The binder covers a patch of helices and neighbouring loops on a pectinesterase inhibitor domain-containing protein from Acorus. This surface mixes aromatic rings and prolines with polar and charged side chains.

The target sequence is MALLLLFLLLSAVQHSSADANFIKTTCGHLRFRSDVCVRLLELDQRSYAATTNEELSNIALDIITNNYTKVCNFLRDMASQHHGEPIQDPCDQCVFYYNEAVQKLHDAQALMAKKAYNDASLLVDDAVNAPNSCESVFSGAVIPSPVKQTDAYLLDDSQVTRDLIRLLIS

The binder is a nanobody, and it starts as EVQLVESGGGLVQPGGSLTLSCAASGFTFSTSALAWYRQAPGKKRELVAFILFDGSTFYMDSVKGRFTISRDNAKNSVYLQMNSLRAEDTAVYYCAAYIIEEIEWSWGQGTLVTVSS

The two are predicted to dock like this:
């Protein structure tokens, strides 16, 4: 009984460590949010096959671009479901900010393909205006934000992505 | 595996009360937003109420003052107390959680509430 449980625990630890080694090394180069970096990259199976910092940076950028799009679609659906109600206006305003950010993130992806890493990192940094502005919109309307936790995660994830891209600027 | 299991639906007379429960597992409950949605026959699914990790709540106008959403993080459960029920409240009620780790919504299978004389 105890020997079997110890073997199962050792196998789980060994498996996790082997799958994440390059991710942890790359995220360890960040001064801040290395835990966020690991969590973000481990969401995508492609991260375990990556062998360069550029590959991990592109995966992070792809993850946040998709997640910004999901939040935009959720807010758009909320506004549509609640036409004429007080929550509609802040949802519509957030959709505007998130649409702008999604375009900037797509432009950042194109810049990464040209190895224009500084310009790509600046666009990713600009994209944080969406989660920040969206929370300000709901606060100003005195309505609890239905995306409060998601906006907080996307802010952190975007800053990690920006910093990963910045590792490539040398 | 994420699971959301609703219970407490049934037949009730107008003006009556009913409590819906949702038991959650497979994700970090204490940091997630929880919601109740409903879908009446031939209608699209609509938000009824949500509750954030810090206990902040929001209610749609048609249920404000009659319905109360609450959460119990120790039991991984979210509740909807429905009072002064009306025929228009007849719907399948769905528990939903915004899974912060996955940045996705997950849904229960629904529980039927029928308000009829």
């Amino acid at each position: 009984m105890a020997l079997l449980l110890l073997f199962l625990l050792l196998s789980a630890v060994q498996h996790s460590s082997a799958d994440a080694n390059f991710i942890k090394t790359t995220c360890g180069h960040l001064r801040f949010r290395s835990d966020v970096c690991v969590r973000l990259l481990e969401l995508d199976q492609r991260s375990y096959a990556a062998t360069t910092n550029e590959e991990l940076s592109n995966i992070a950028l792809d993850i946040i671009t998709n997640n910004y799009t999901k939040v935009c679609n959720f807010l758009r659906d909320m506004a549509s479901q609640h036409h004429g109600e007080p929550i509609q206006d802040p949802c519509d305003q957030c959709v505007f900010y998130y649409n702008e950010a999604v375009q900037k993130l797509h432009d950042a992806q194109a810049l990464m393909a040209k190895k224009a890493y500084n310009d790509a990192s600046l666009l990713v940094d600009d994209a944080v205006n969406a989660p920040n502005s969206c929370e300000s919109v709901f606060s100003g309307a005195v309505i609890p934000s239905p995306v409060k936790q998601t906006d907080a995660y996307l802010l952190d994830d975007s800053q990690v992505t920006r910093d990963l891209i910045r590792l490539l600027i040398s | 595996e994420v699971q959301l299991v609703e219970s407490g639906g049934g037949l009730v007379q107008p003006g009556g009360s009913l409590t819906l429960s949702c038991a959650a597992s497979g994700f970090t409950f204490s940091t997630s937003a929880l919601a109740w949605y409903r879908q009446a026959p031939g209608k699209k699914r609509e938000l009824v109420a949500f509750i954030l990790f810090d206990g902040s709540t929001f209610y749609m106008d048609s249920v404000k003052g009659r319905f109360t959403i609450s959460r119990d993080n120790a039991k991984n459960s979210v509740y909807l107390q429905m009072n002064s029920l009306r025929a228009e409240d007849t719907a399948v009620y769905y528990c939903a959680a915004y899974i912060i780790e996955e940045i996705e919504w997950s849904w229960g299978q629904g529980t039927l509430v029928t308000v009829s004389s």

Residues are numbered sequentially along each chain, not by an antibody scheme. All structures here are computed, and the outcomes are judged from their interfaces, not measured.

Binder I103, in the CDR3 loop, rests against target N67. Would I103→Q be a gain or a loss for binding?

A predicted loss. The variant has no reliable pose, so its contacts are unknown, but a flexible polar amide may fill this spot less well than a branched hydrocarbon.

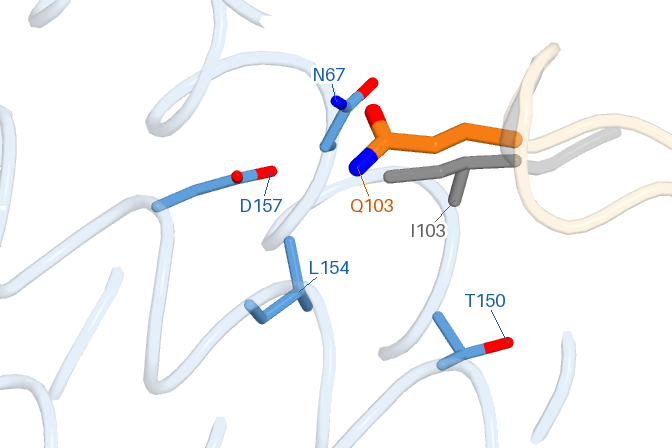
I103→Q is laid onto the earlier pose near target N67, T150, L154 and D157, with the old side chain gray, the new one orange and target residues blue. Here and below, any dashes link polar atoms that lie close in one sampled model; a bond that most other predictions lack is treated as absent in the text.

Binder F58, in CDR2, lies against target I87 and I143. How does the F58→Q variant compare with the starting design?

It is predicted to bind more weakly, and cannot be placed with confidence. Glutamine presumably fails to make up for the ring's contact with the two isoleucines.

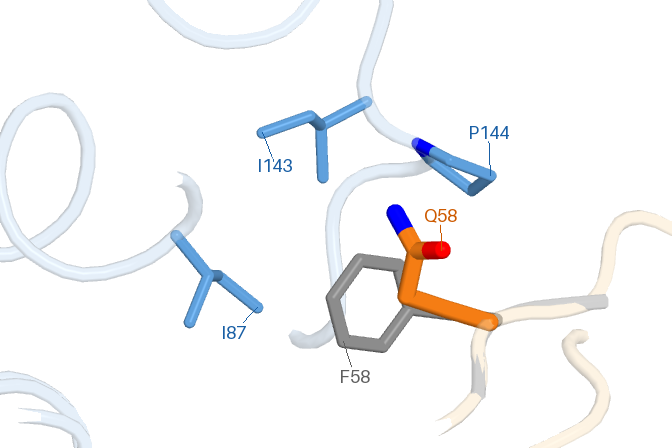
F58→Q is laid onto the earlier pose beside target I87, I143 and P144.

Binder T31, in CDR1, only grazes target Q149. How does T31→H look for binding?

Unremarkable, with predicted binding about unchanged, so threonine stays. The new pose is uncertain, though so marginal a side chain may have little to lose.

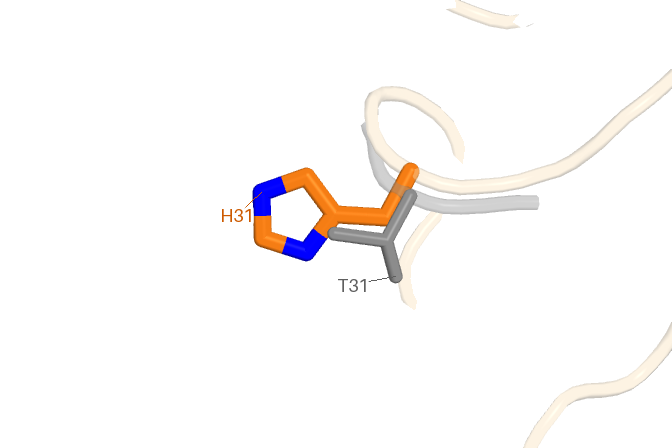
T31→H is shown with no target residue close enough to draw.

Binder F50, in CDR2, sits on target P144 and P146. Would F50→L strengthen the grip?

No, the modelled grip weakens, and no dependable pose emerges. Aromatic rings pair well with prolines, and the smaller leucine may be unable to cover the same surface.

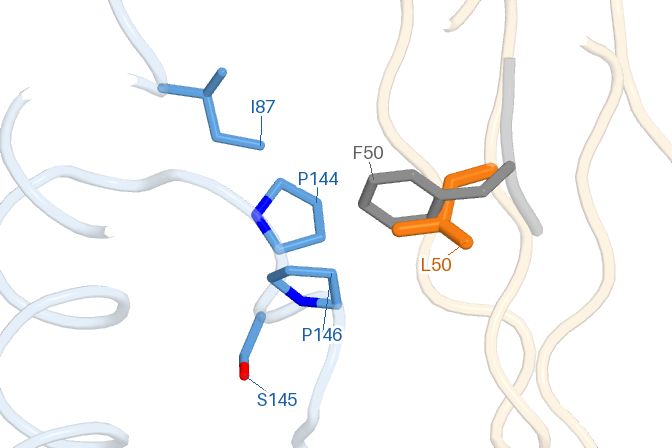
F50→L is shown with target I87, P144, S145 and P146.

Near F50 and its proline contacts, binder L52 brushes target P144, S145 and K148, and binder D54 forms a salt bridge with that lysine. Is the F50→M + L52→Q + D54→V variant a stronger binder or a weaker one?

A weaker one, by prediction, with no clear pose. Losing the ring or the charge pair could each matter, but their effects cannot be separated. The starting design remains the best design so far.

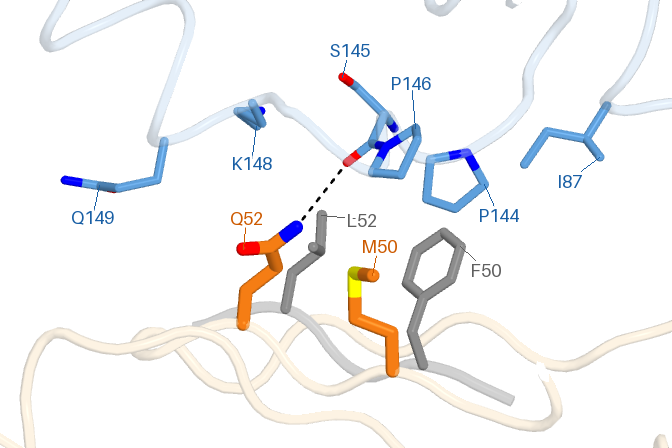
L52→Q and F50→M appear with target I87, P144, P146, K148 and Q149.

Binder Y98, in CDR3, touches target T150 and hydrogen-bonds to it. Would Y98→W be a gain or a loss?

A large predicted gain, and the mutation is carried forward. Tryptophan keeps a hydrogen bond to target T150 and also reaches target F74. Its broader double ring probably lets it cover hydrophobic helix surface while still serving the polar partner.

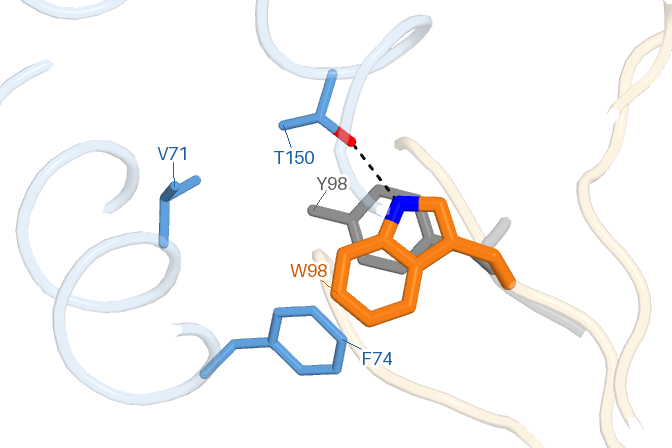
Y98→W is shown with target V71, F74 and T150.

Binder F50 meets target P144 and P146, binder L52 meets target P144 and K148, and binder W98 spans target F74 and T150. How does F50→T + L52→D + W98→Q compare with the best design so far?

It is predicted to bind far more weakly and has no trustworthy pose. Replacing three hydrophobic side chains with polar or charged ones probably strips away much of the buried surface.

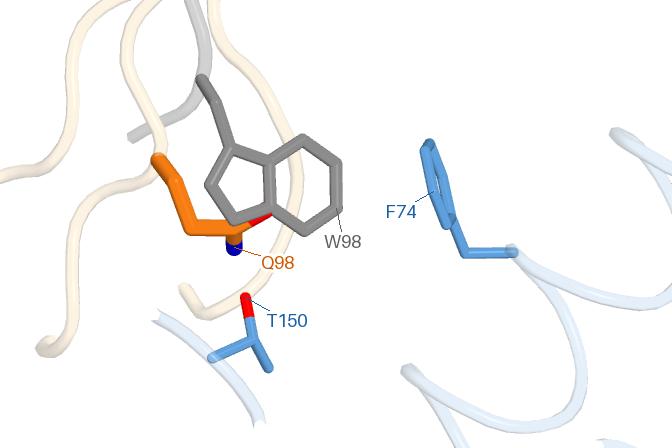
W98→Q is shown beside target F74 and T150.

Neither binder A33, in CDR1, nor E104, in CDR3, touches the target consistently. How does A33→L + E104→D look?

Promising: computed binding improves, and both mutations are kept. L33 reaches target P146, while D104 still has no steady partner. The backbone of binder framework residue L47 gains a hydrogen bond to target Q81, binder F50 meets target I87, and binder F53 replaces L52 against target K148. Leucine filling a gap is a plausible explanation, though this step does not isolate it.

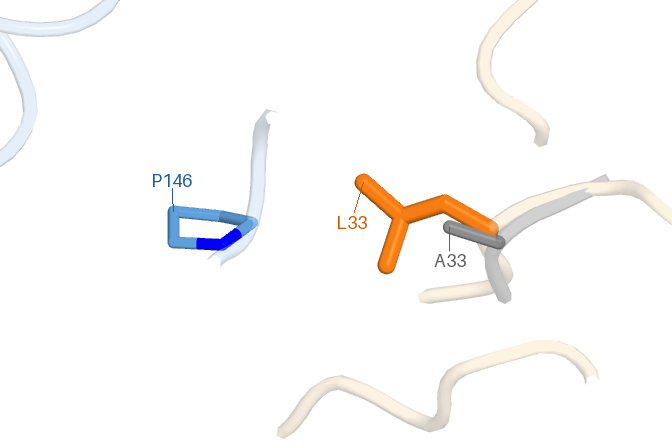
A33→L is shown with target P146.

Binder F58 now leans on target H82 and I87, and binder I103 nestles among target N67, K70, V71, T150 and Y153. Would F58→M + I103→L strengthen the grip?

No, the predicted grip is much weaker. M58 keeps only target I87. L103 holds target N67 and T150 but trades its other partners for L154. Backbone hydrogen bonds to target Q81 and Q149 also vanish. Both replacements are hydrophobic, which suggests that shape matters here too.

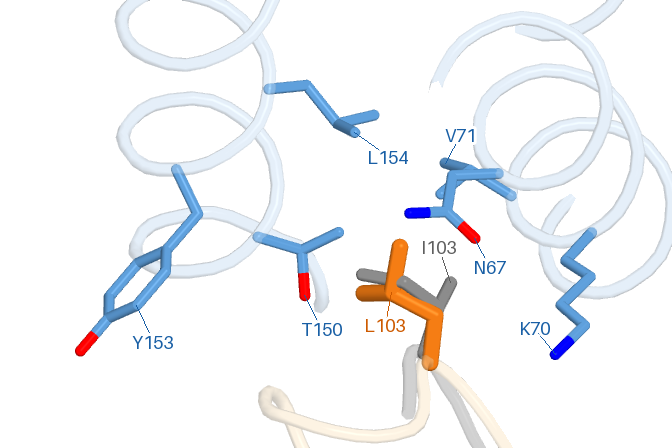
I103→L appears among target N67, K70, V71, T150, Y153 and L154.

Binder T57, in CDR2, skims target P144, and binder E101, in CDR3, lightly touches target L43 and Y153. Is T57→I + E101→M a stronger binder than the best design so far, or a weaker one?

A weaker one, as modelled. M101 settles on target Y153, while I57 stays peripheral. Backbone hydrogen bonds to target Q81 and E85 are lost, as is binder F53's contact with target K148, and these losses may outweigh the added packing.

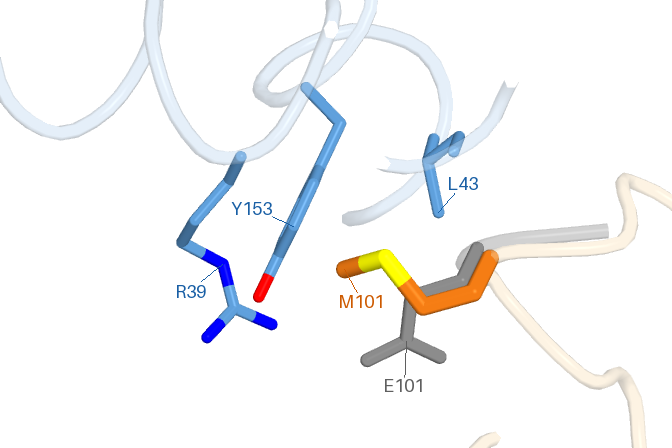
E101→M is shown with target R39, L43 and Y153.

Binder L33, F50 and L52 together cover target P144 and P146, with F50 also on target I87. Would L33→I + F50→L + L52→V be a gain or a loss?

A large predicted loss. I33 and L50 move to target F74, V52 moves to target P146, and binder L47 leaves target M78 and H82. The reshaped cluster seems to seat the binder differently, and new contacts, including a salt bridge from binder K64 to target E85, do not compensate.

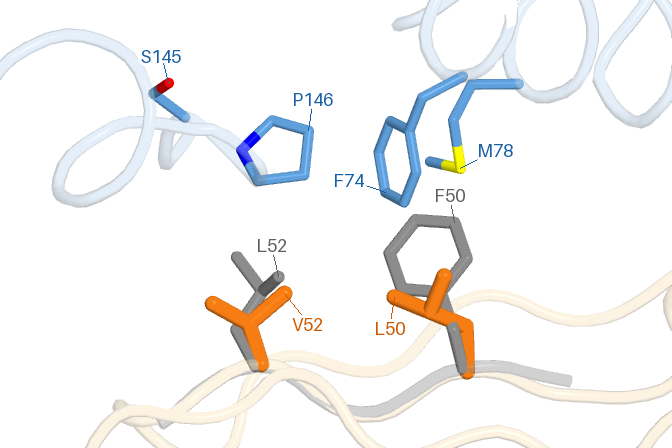
F50→L and L52→V appear near target F74, M78, S145 and P146, with the old binder laid onto the new pose.

Binder F53, in CDR2, lies along target K148 and Q149. In CDR3, I100 touches target Q149, T150 and Y153, and I103 touches target N67, K70, V71, T150 and Y153. How does F53→D + I100→V + I103→V compare with the best design so far?

It is predicted to bind more tightly, and all three mutations are adopted. D53 hydrogen-bonds to target Q149. V100 retains target Q149 and Y153, and V103 retains target N67 and Y153. Binder T31, L33 and L47 gain packing on target Q149, F74 and Q81 respectively, although some other contacts lapse. Aspartate may suit this polar spot, while valine keeps isoleucine's branching with less bulk, but no single mutation can take the credit.

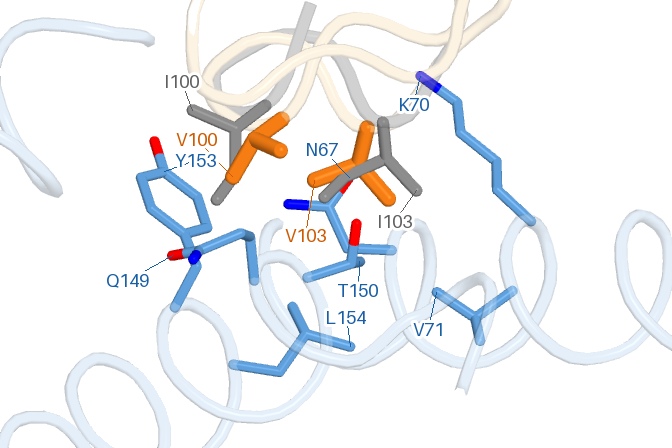
I103→V and I100→V appear with target N67, K70, V71, Q149, T150 and Y153.

In CDR2, binder L52 rests on target P144 and P146, and binder S56 on the first of those prolines. How does L52→F + S56→Y look?

Poor; computed binding deteriorates. F52 keeps both prolines and adds target S145, and Y56 stays on target P144. The contacts do not explain the decline.

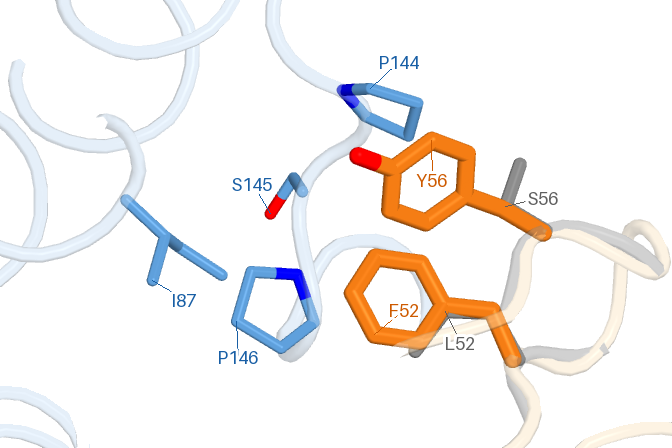
L52→F and S56→Y are shown with target I87, P144, S145 and P146.

Binder F58 is at this point in contact with target I87. Would F58→L strengthen the grip?

No, it greatly weakens the predicted grip. Leucine still reaches that isoleucine, but binder T31, L33 and L47 lose their packing on target Q149, F74 and Q81. This position may influence how the whole binder sits.

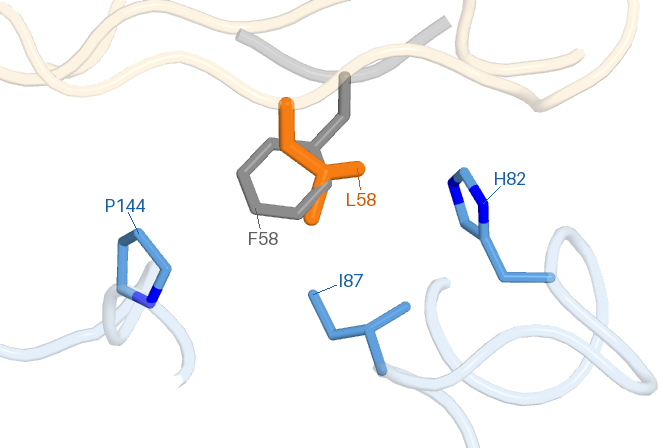
F58→L is shown with target H82, I87 and P144.

Binder W98 presses against target K70 and F74 and hydrogen-bonds to target T150. Is the W98→Y variant a stronger binder or a weaker one?

A far weaker one, by prediction. Tyrosine touches target F74 and T150 but loses the lysine contact and the hydrogen bond. Binder T31, L33 and L47 again lose packing, though binder D54 gains a salt bridge with target K148. The smaller ring probably anchors the interface less well.

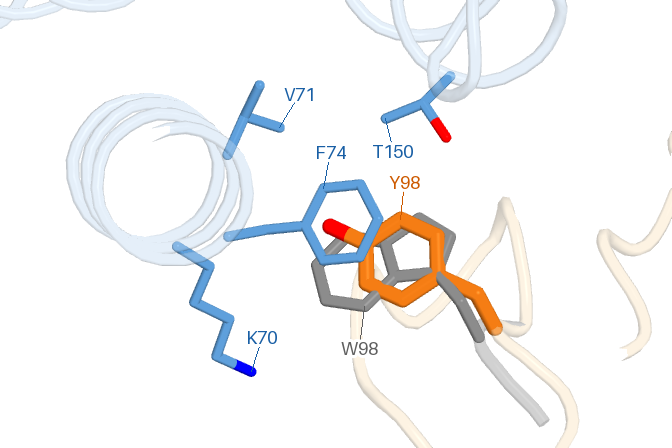
W98→Y is shown with target K70, V71, F74 and T150.

Binder S32, in CDR1, has no lasting target contact, and binder F58 sits against target I87. Would S32→A + F58→N be a gain or a loss?

A predicted gain, and both mutations are retained. N58 hydrogen-bonds to target H82, A32 still has no steady partner, and binder L33 leaves target F74. The short asparagine may place its amide where glutamine, tried in an earlier background, could not. An indirect contribution from alanine is also possible.

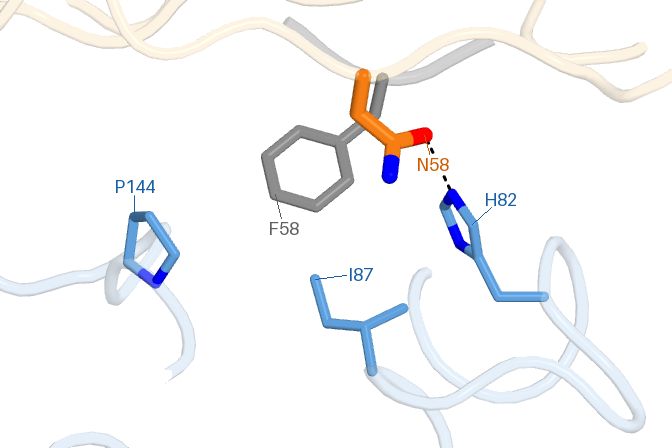
F58→N is shown with target H82, I87 and P144.

Binder W98 now covers target K70, V71 and F74 and keeps its hydrogen bond to target T150. How does W98→Y compare with the best design so far in this setting?

It is expected to bind far more weakly, and no convincing pose is found. The preference for tryptophan across different backgrounds suggests that its larger ring is what counts.

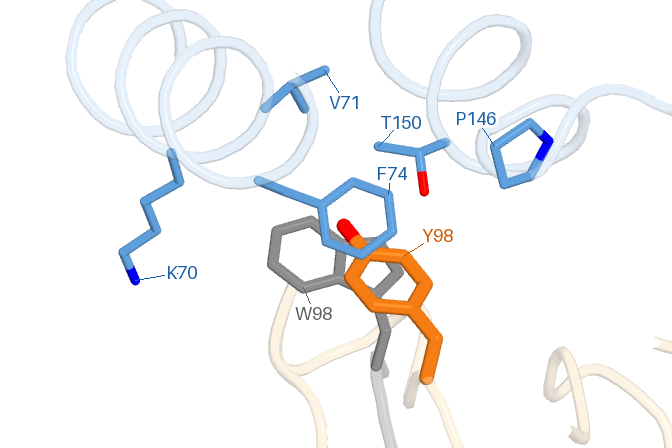
W98→Y appears with target K70, V71, F74, P146 and T150.

Binder S56 touches target P144, while binder W98 engages target K70, V71, F74 and T150. How does S56→W + W98→D look?

Very poor; predicted binding falls sharply, and the pose changes. W56 lands among target L43, N67, Y153, L154 and D157, while D98 ends up near the likewise negative target D77. Losing the anchor and adding repulsion probably both hurt, and a tryptophan elsewhere does not make up the difference.

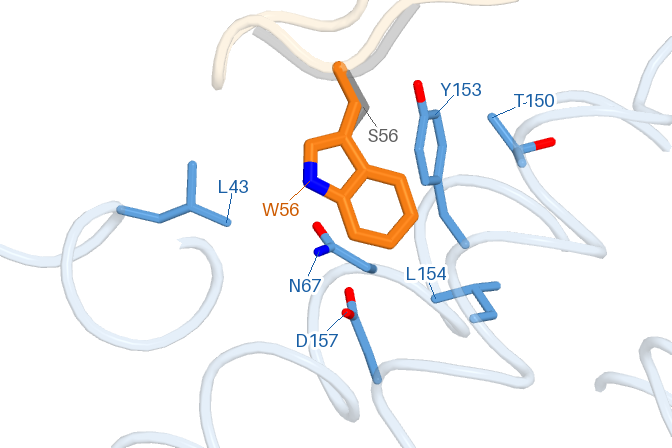
S56→W appears near target L43, N67, Y153, L154 and D157, with the old binder laid onto the new pose.

The best design overall carries S32→A + A33→L + F53→D + F58→N + Y98→W + I100→V + I103→V + E104→D. It has a confidently modelled interface and is predicted to bind far better than the start.

Its sequence is EVQLVESGGGLVQPGGSLTLSCAASGFTFSTALLAWYRQAPGKKRELVAFILDDGSTNYMDSVKGRFTISRDNAKNSVYLQMNSLRAEDTAVYYCAAWIVEEVDWSWGQGTLVTVSS

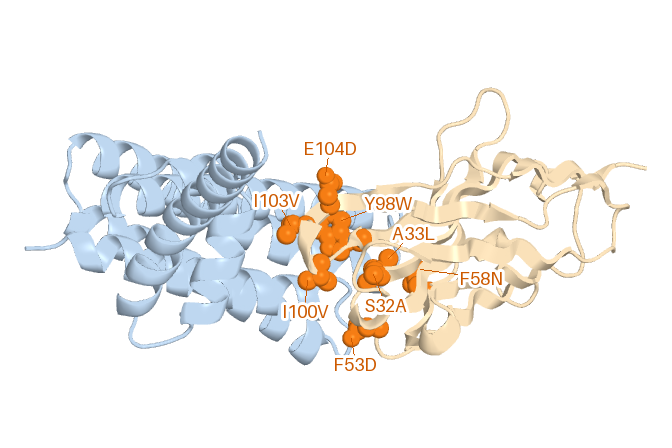
The whole final complex shows the target in pale blue, the binder in pale orange and the side chains that differ from the start as orange spheres.

What does this target want from a binder?

The predictions most clearly favor tryptophan at binder position 98, covering target K70, V71 and F74 and hydrogen-bonding to T150. They also favor keeping binder F50, which ends up on target M78, and L52 on the target's loop prolines.

Other preferences rest on combined mutations: leucine at binder position 33 against target P146, valines at 100 and 103 around target Y153, aspartate at 53 for target Q149, and asparagine at 58 for target H82. In the final model, binder D104 also forms a salt bridge with target K70, and binder W105 lies on target F74.

The predictions argue against smaller residues at binder position 98, leucine at 50, glutamine at 103, glutamine or leucine at 58, and aromatic rings at 52 and 56 together. They favor one broad aromatic anchor surrounded by well-fitted hydrophobic groups and short hydrogen-bonding side chains.